# Reading an antibody interface with a PadR domain

The target is a bacterial protein containing a PadR transcription regulator N-terminal domain. Its site combines a helical face with nearby positively charged side chains.

Target sequence: MLPIERLQKSNTIENLWIYILALLKKRKIYAWEIPAVIEQELGFKPGKITPYRVLYRLEKVGFVKSEIKERRRIYQITEKGQKELKKAKKFYQVVIKWLEN

Starting antibody Fv: VH: EVQLQESGPSLVKPSQTLSLTCSVTGDSRKVVILSWIRKFPGNKLEYMGYIPSSGRTAYHPSLKSRISITRDTSKNQHYLQLSSVTTEDTATYYCANYSGVYWGEGTLVTVSA VL: DIVLTQSPATLSVTPGDSVSLSCRASQSVSDNLHWYQQKSHESPRLLIKYASTLMSGIPSRFSGSGSGTDFTLSINSVETEDFGMYFCQQGWDFPYTFGGGTKLEIK

Modelled complex:
């Protein structure tokens, strides 16, 4: 596996919580549609189980919240989740600075 | 370089089922979630529903008892069925990708006795 | 359902005028508000995504602003090709909804 391929995997598939928060900042999303929304908006396919495990953890720590709408679970970001997403974006800006001349 | 095209009958009688096909050509990878939208006489737009690649759908609550959105991935086609139509279902029907960047040309369907 | 109210319903202008179109939501849609143009016999054309992001290929005379419930589409120096219908659309909470439209017409 080339180093760039490992970087892509670790920053997309293996670090999915950042992208789930970013998507939920833009709109409410049903749990069942999250994998398709990731593929449509971000261009990569998550694993079938991983998005649901990430959602569960994010809700448990208060970064997202859910409710039942039309007998389906729908998620949205919380203010705490928005602050955490902002920290992640600032971190990527720092990383880019480390790579620049 | 995605092209969407609606096809189907332009005239449907009341109480029948309206059936339309959306054909996706070009880079179909850019259409992961497909939406159906209709525009009524008088410029009112309604977001009818959508279907992601998983096949599970979301439907406008007012249409939920009459609408079916399905897909055939081997043909790159998506289908809209709307049962028990009335003259109030007369509209131009569009398929579009979820982001709203690609739209079909639209097809006028008139419901008339 | 989130109701989007567009005003004015019709806006008559001379080419070269600058205009602003309003879209107000019945509840917050965050930034998830999009603007479409639709000319006669054409499909809708996405102009602005997420309140303020200008889509590729759209002239820079178009701009969008706002968040929450109050949104504006601005056209700086209207050109003859800009006449037609303009719709806002929210994608925050399903069912997604459109505004009633503003017709931009030549005076």
């Amino acid at each position: 596996m080339l180093p760039i391929e490992r970087l892509q995997k670790s920053n997309t598939i293996e670090n999915l919580w950042i992208y789930i928060l970013a998507l939920l900042k833009k709109r409410k999303i049903y749990a069942w549609e999250i994998p398709a929304v990731i593929e449509q908006e971000l261009g990569f396919k998550p694993g079938k189980i991983t998005p649901y495990r990430v959602l569960y953890r994010l809700e448990k720590v208060g970064f997202v919240k859910s409710e039942i709408k039309e007998r389906r679970r729908i998620y949205q970001i919380t203010e705490k989740g928005q602050k955490e997403l902002k920290k992640a974006k600032k971190f990527y800006q720092v990383v880019i600075k480390w790579l620049e001349n | 370089e995605v092209q969407l095209q609606e096809s189907g009958p332009s005239l449907v009688k009341p109480s029948q089922t309206l059936s339309l096909t959306c054909s996706v050509t070009g880079d179909s990878r850019k259409v992961v979630i497909l939406s159906w939208i209709r525009k009524f006489p008088g410029n009112k737009l309604e977001y009818m529903g959508y279907i992601p690649s998983s096949g599970r759908t979301a439907y406008h609550p007012s249409l939920k008892s009459r609408i079916s959105i399905t897909r055939d991935t081997s043909k790159n086609q998506h289908y809209l069925q709307l049962s028990s139509v009335t003259t109030e279902d007369t509209a131009t029907y569009y398929c579009a990708n979820y982001s709203g960047v690609y739209w079909g040309e639209g097809t006028l369907v008139t419901v008339s006795a | 359902d989130i109701v989007l109210t567009q005003s004015p319903a019709t806006l008559s202008v001379t080419p070269g005028d600058s205009v602003s179109l309003s879209c107000r939501a019945s509840q917050s849609v965050s930034d998830n508000l999009h603007w479409y143009q639709q000319k006669s016999h054409e499909s809708p054309r996405l102009l602005i995504k997420y309140a303020s992001t200008l889509m590729s290929g759209i002239p820079s005379r178009f701009s969008g602003s706002g968040s929450g419930t109050d949104f504006t589409l601005s056209i700086n120096s209207v050109e003859t090709e800009d006449f037609g219908m303009y719709f806002c659309q929210q994608g925050w909470d399903f069912p997604y909804t459109f505004g009633g439209g503003t017709k931009l017409e030549i005076k």

All structures and binding effects here are predictions, so experiments might disagree. Binder residues are marked heavy or light, unmarked residues are the target's, and numbering is sequential along each chain.

## Heavy CDR2 and the neighbouring loops

The first mutant combines heavy P52L, heavy R56K and heavy A58R. All three original residues rest against W32, and the proline also touches A36. The predicted verdict is beneficial, making this the parent, the design on which further changes are built.

Leucine and lysine keep that packing, while the new arginine hydrogen-bonds to Y30 and forms a salt bridge with E33. Its longer reach may help, as may relieving repulsion between heavy R56 and R72, but the effects cannot be separated.

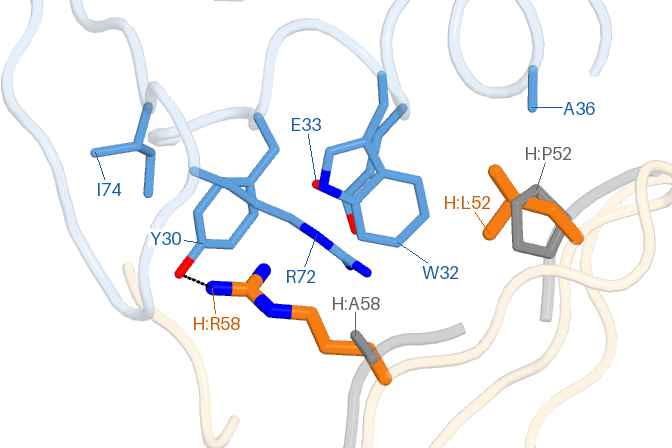
Heavy A58R and heavy P52L near Y30, W32, E33 and A36, with old side chains gray, new ones orange and target residues blue. These views use one predicted model apiece and draw its polar contacts as dashes; the discussion ignores those that don't recur across predictions.

Next come heavy S99L, light F94I and light Y96G, at positions grazing E41, K69 and R27 respectively. This mutant is predicted to bind far worse. Isoleucine gains packing against Y30, but the other two make no lasting contact, and heavy R58 loses its salt bridge. Trading tyrosine for glycine may remove support between the loops.

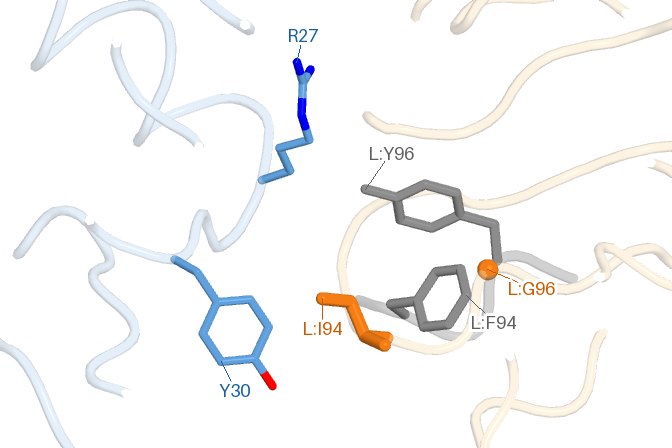
Light F94I and light Y96G beside R27 and Y30.

Heavy V31I alters a residue brushing Q40, heavy L52I one lying against W32 and A36, and light N32Y one hydrogen-bonded to the K26 backbone. As modelled, this looks like a far worse binder than the parent. It cannot be placed reliably on the target, so contacts offer no explanation.

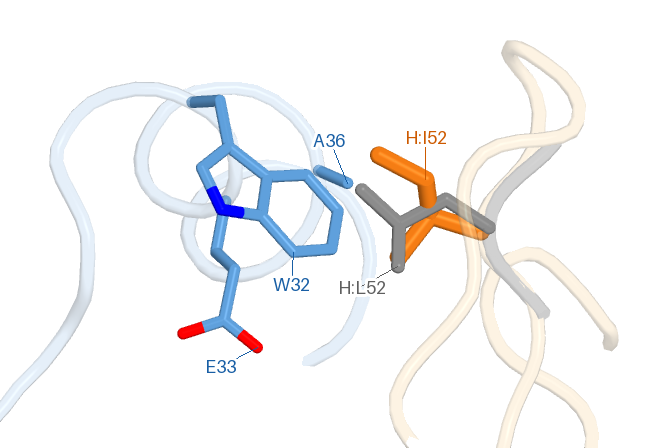
Heavy L52I beside W32, E33 and A36.

Heavy R58Y, heavy Y98P and light D93G replace, respectively, the partner of Y30 and E33, a ring against R27 and Q40, and an acid paired with K28 and K69. The computed hold is far weaker, and the binding arrangement uncertain. Proline restricts a backbone and glycine loosens it, so both CDR3 loops might lose their shape.

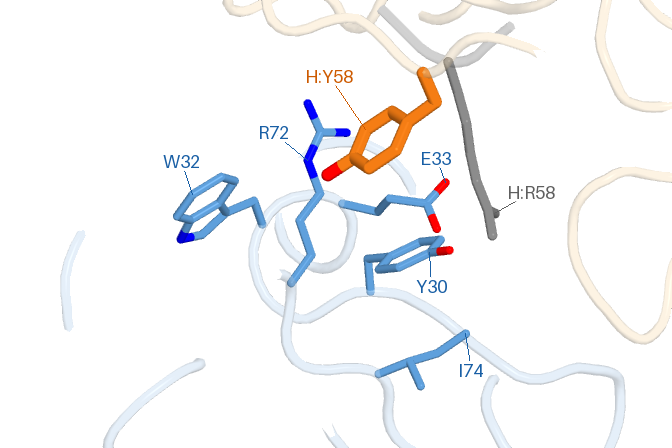
Heavy R58Y among Y30, W32, E33 and R72.

## The helical face and its flanks

Heavy S53K and light L33V change residues with no lasting target contact, while heavy S99T changes one grazing E41. The computed effect is favorable, and this becomes the parent. Lysine pairs with E39, threonine packs against Q40, and light Y50 gains a hydrogen bond to E41. Valine stays out of contact. Engaging the helix's acidic side chains plausibly contributes.

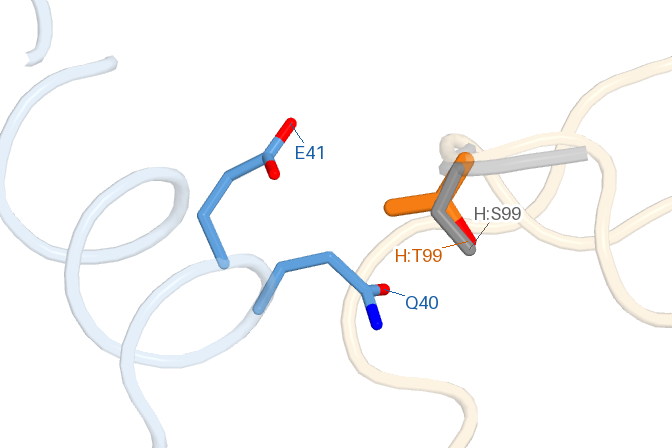
Heavy S99T next to Q40 and E41.

Heavy Y50F removes a hydroxyl from a partner of E33, and light Y50F does the same to a partner of R27 and E41. Heavy R58K accompanies them, replacing the arginine on Y30 and E33. This mutant is expected to bind worse. All three positions lose their hydrogen bonds, and lysine lies against Y30 and W32 without bridging to E33. The combined polar losses are a likely cause.

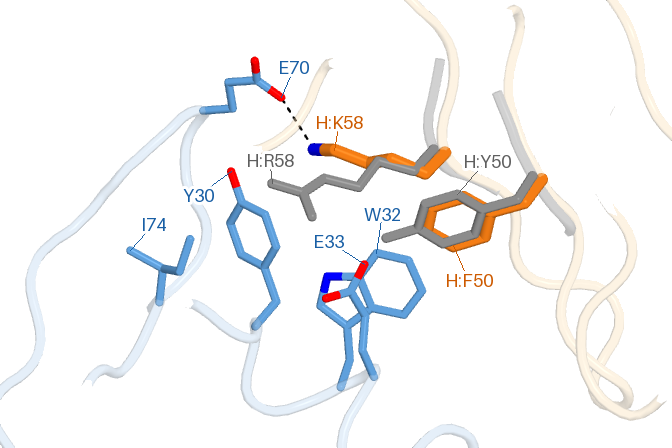
Heavy R58K and heavy Y50F near Y30, W32 and E33.

Heavy I33Y enlarges a residue seated on A36, V37 and Q40. With it come light W92F, along K26, R27 and K28, and light F94L, whose backbone bonds to K69. The prediction looks far worse than the parent's. Both light positions keep their contacts, but tyrosine touches only Q40, and nearby heavy residues lose contacts too. The ring may be too bulky for the helix surface.

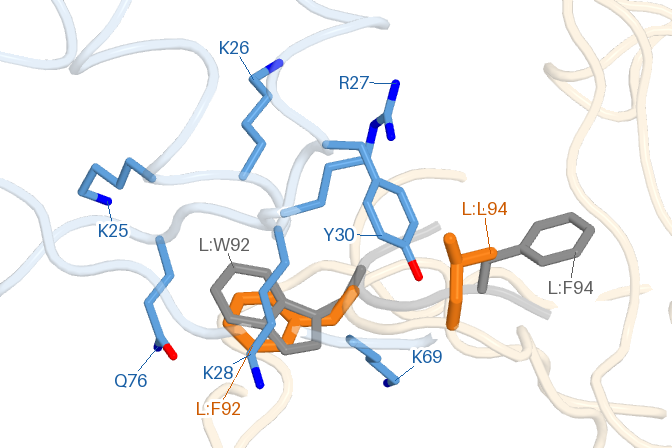
Light W92F and light F94L with K26, R27, K28, Y30 and K69.

Heavy K30Q, heavy I33T and heavy T99N all replace residues touching Q40. With them, the antibody is predicted to hold on far less firmly. Threonine hydrogen-bonds to Q40 but gives up A36 and V37, the other two disengage, and heavy V32 loses Q40. Both replacements of heavy I33 thus forfeit the same nonpolar packing, suggesting that isoleucine suits this patch.

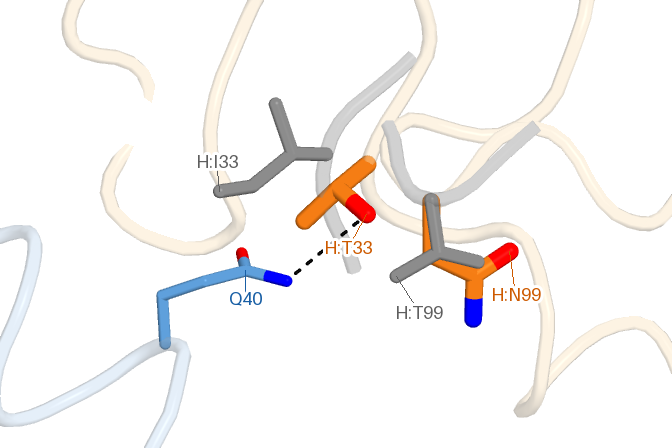
Heavy I33T and heavy T99N at Q40, with the parent laid onto the mutant's pose.

## Around K26 and R27, and across to the helix

Heavy Y98K replaces the ring against R27 and Q40, light Y50W the ring contacting K26, R27 and E41, and light F94L the backbone partner of K69. The predicted verdict is strongly detrimental. No dependable bound structure emerges, leaving the cause open.

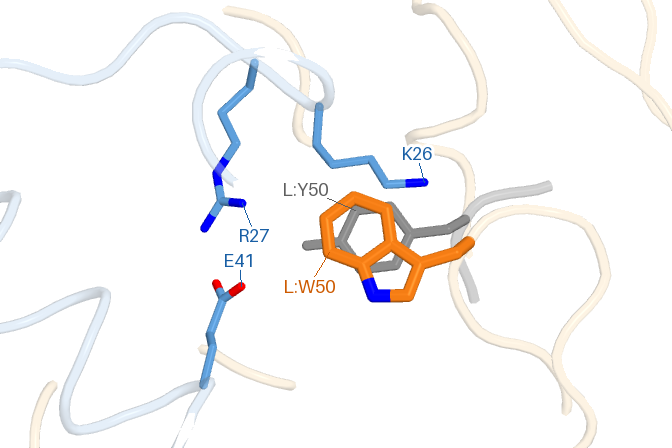
Light Y50W near K26, R27 and E41.

Heavy L52K brings charge to the contact with W32 and A36, light D31Y removes an acid paired with K26, and light Y50Q removes the ring beside that lysine. Modelled binding is far worse. The mutant's placement is unresolved, although losing both nonpolar packing and a charge pair could be costly.

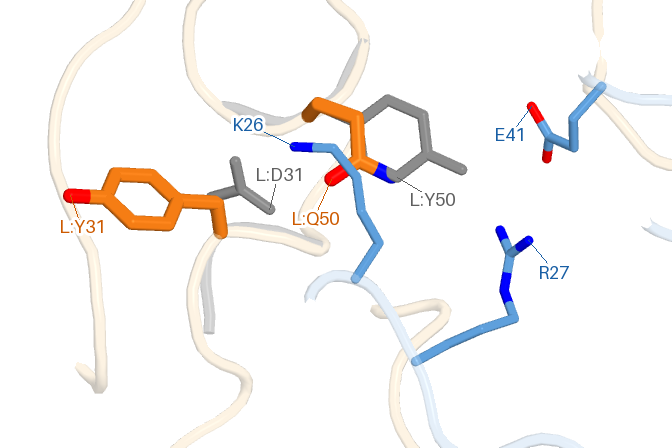
Light Y50Q and light D31Y near K26, R27 and E41, with the mutant laid onto the parent's pose.

Heavy K30T changes a residue whose backbone bonds to Q40. It joins two returning changes, heavy R58Y at Y30 and E33, and light Y50W at K26, R27 and E41. In the prediction, this looks neither better nor worse than the parent, which stays.

Threonine keeps the backbone bond, tyrosine packs against Y30, E33 and R72, and tryptophan retains only K26. New contacts may offset the lost polar bonds. This also suggests that the returning changes did not cause the earlier losses by themselves.

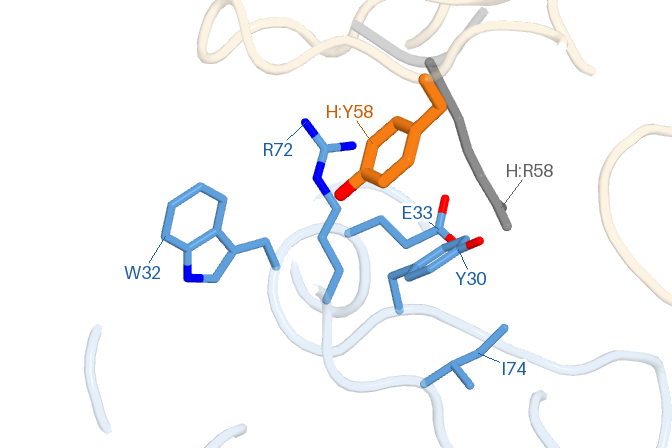
Heavy R58Y with Y30, E33, R72 and I74.

## Heavy CDR3 and the surrounding contacts

Heavy T57A and heavy N97M change residues that skim W32 and Q40 respectively, while heavy V101D changes one without lasting contact. The computed hold is firmer, and this becomes the parent. Methionine now packs against Q40 as heavy T99 leaves it, and the other two changes add no contacts. Methionine's flexible reach may improve the fit, though indirect effects from its companions remain possible.

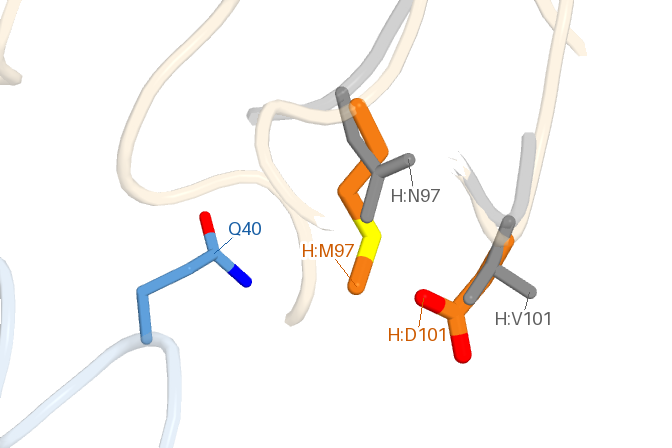
Heavy N97M and heavy V101D shown with Q40.

Heavy Y50H, heavy K56V and light S30F alter the partners of E33, W32 and the K25 backbone, respectively. The modelled effect is detrimental. Valine still touches W32, histidine keeps the hydrogen bond to E33 but loses the packing, and phenylalanine loses K25. Tyrosine may suit E33 because it both bonds and packs, though the light-chain loss could also matter.

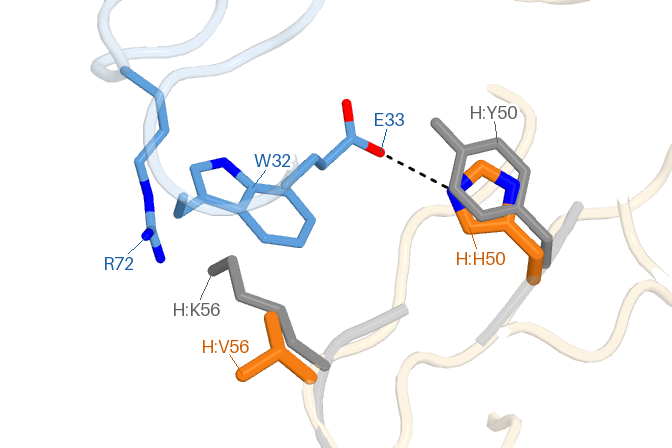
Heavy Y50H and heavy K56V beside W32, E33 and R72.

Heavy V32L lengthens a residue on A36, E39 and Q40. Light Y50L replaces the ring at K26, R27 and E41, and light G91T adds a side chain where the backbone bonds to R27. This mutant is predicted to bind far worse. Heavy L32 misses A36, both light positions lose their hydrogen bonds, and heavy M97 and heavy Y98 leave Q40. Added bulk may shift the whole fit.

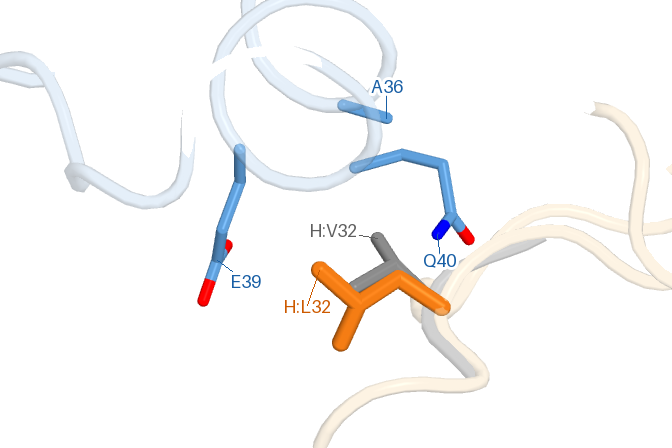
Heavy V32L beside A36, E39 and Q40.

Heavy Y98H shrinks the ring on R27 and Q40, light D31A removes the acid paired with K26, and light Y50N shortens the partner of K26, R27 and E41. As computed, this looks like a far weaker binder than the parent. Histidine only grazes R27, asparagine only grazes K26, and alanine has no lasting contact. The smaller side chains probably fall short of the surface.

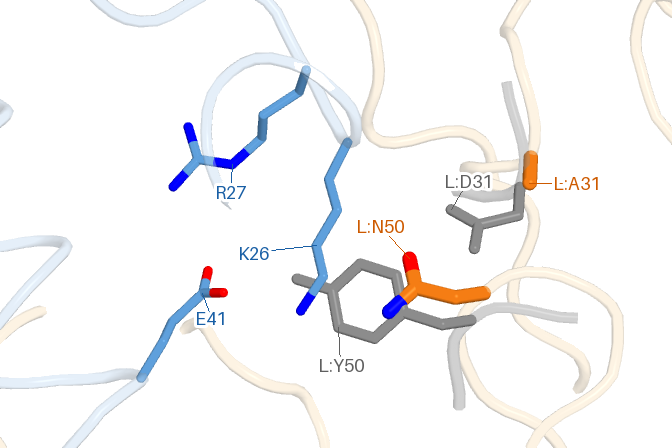
Light Y50N and light D31A near K26, R27 and E41.

## The interface as a whole

The best design carries heavy-chain changes P52L, S53K, R56K, T57A, A58R, N97M, S99T and V101D, plus light L33V. It is predicted to bind far better than the start, with a confidently modelled interface.

Final sequence: VH: EVQLQESGPSLVKPSQTLSLTCSVTGDSRKVVILSWIRKFPGNKLEYMGYILKSGKARYHPSLKSRISITRDTSKNQHYLQLSSVTTEDTATYYCAMYTGDYWGEGTLVTVSA VL: DIVLTQSPATLSVTPGDSVSLSCRASQSVSDNVHWYQQKSHESPRLLIKYASTLMSGIPSRFSGSGSGTDFTLSINSVETEDFGMYFCQQGWDFPYTFGGGTKLEIK

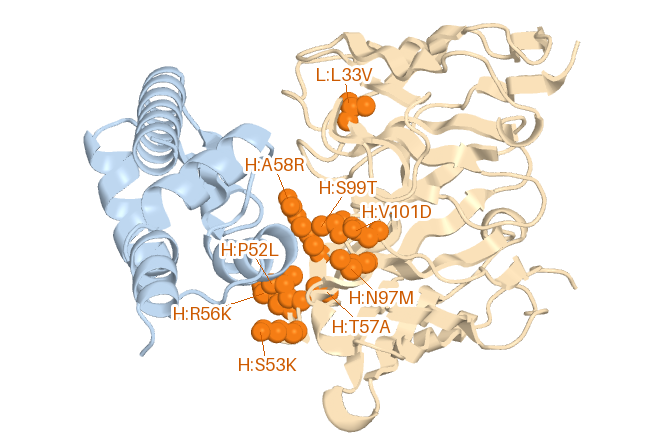
The final complex, with the target pale blue, the binder pale orange and side chains that differ from the start as orange spheres.

Because changes came in groups, preferences at single positions are inferences. On the helical face, the predictions favor aliphatic side chains around A36, supplied by heavy V32, heavy I33 and heavy L52. Q40 takes backbone hydrogen bonds from heavy CDR1 and packing from heavy M97 and heavy Y98. The acids suit positive charges or hydrogen-bond donors: heavy K53 for E39, and heavy Y50 and heavy R58 for E33, although tyrosine appears tolerable at heavy 58.

The basic patch favors acids, with light D31 facing K26 and light D93 facing K28 and K69. It also favors large rings at light 50 and light 92. The predictions argue against enlarging heavy V32, heavy I33 or light G91, shrinking the interface tyrosines, or removing those light-chain acids.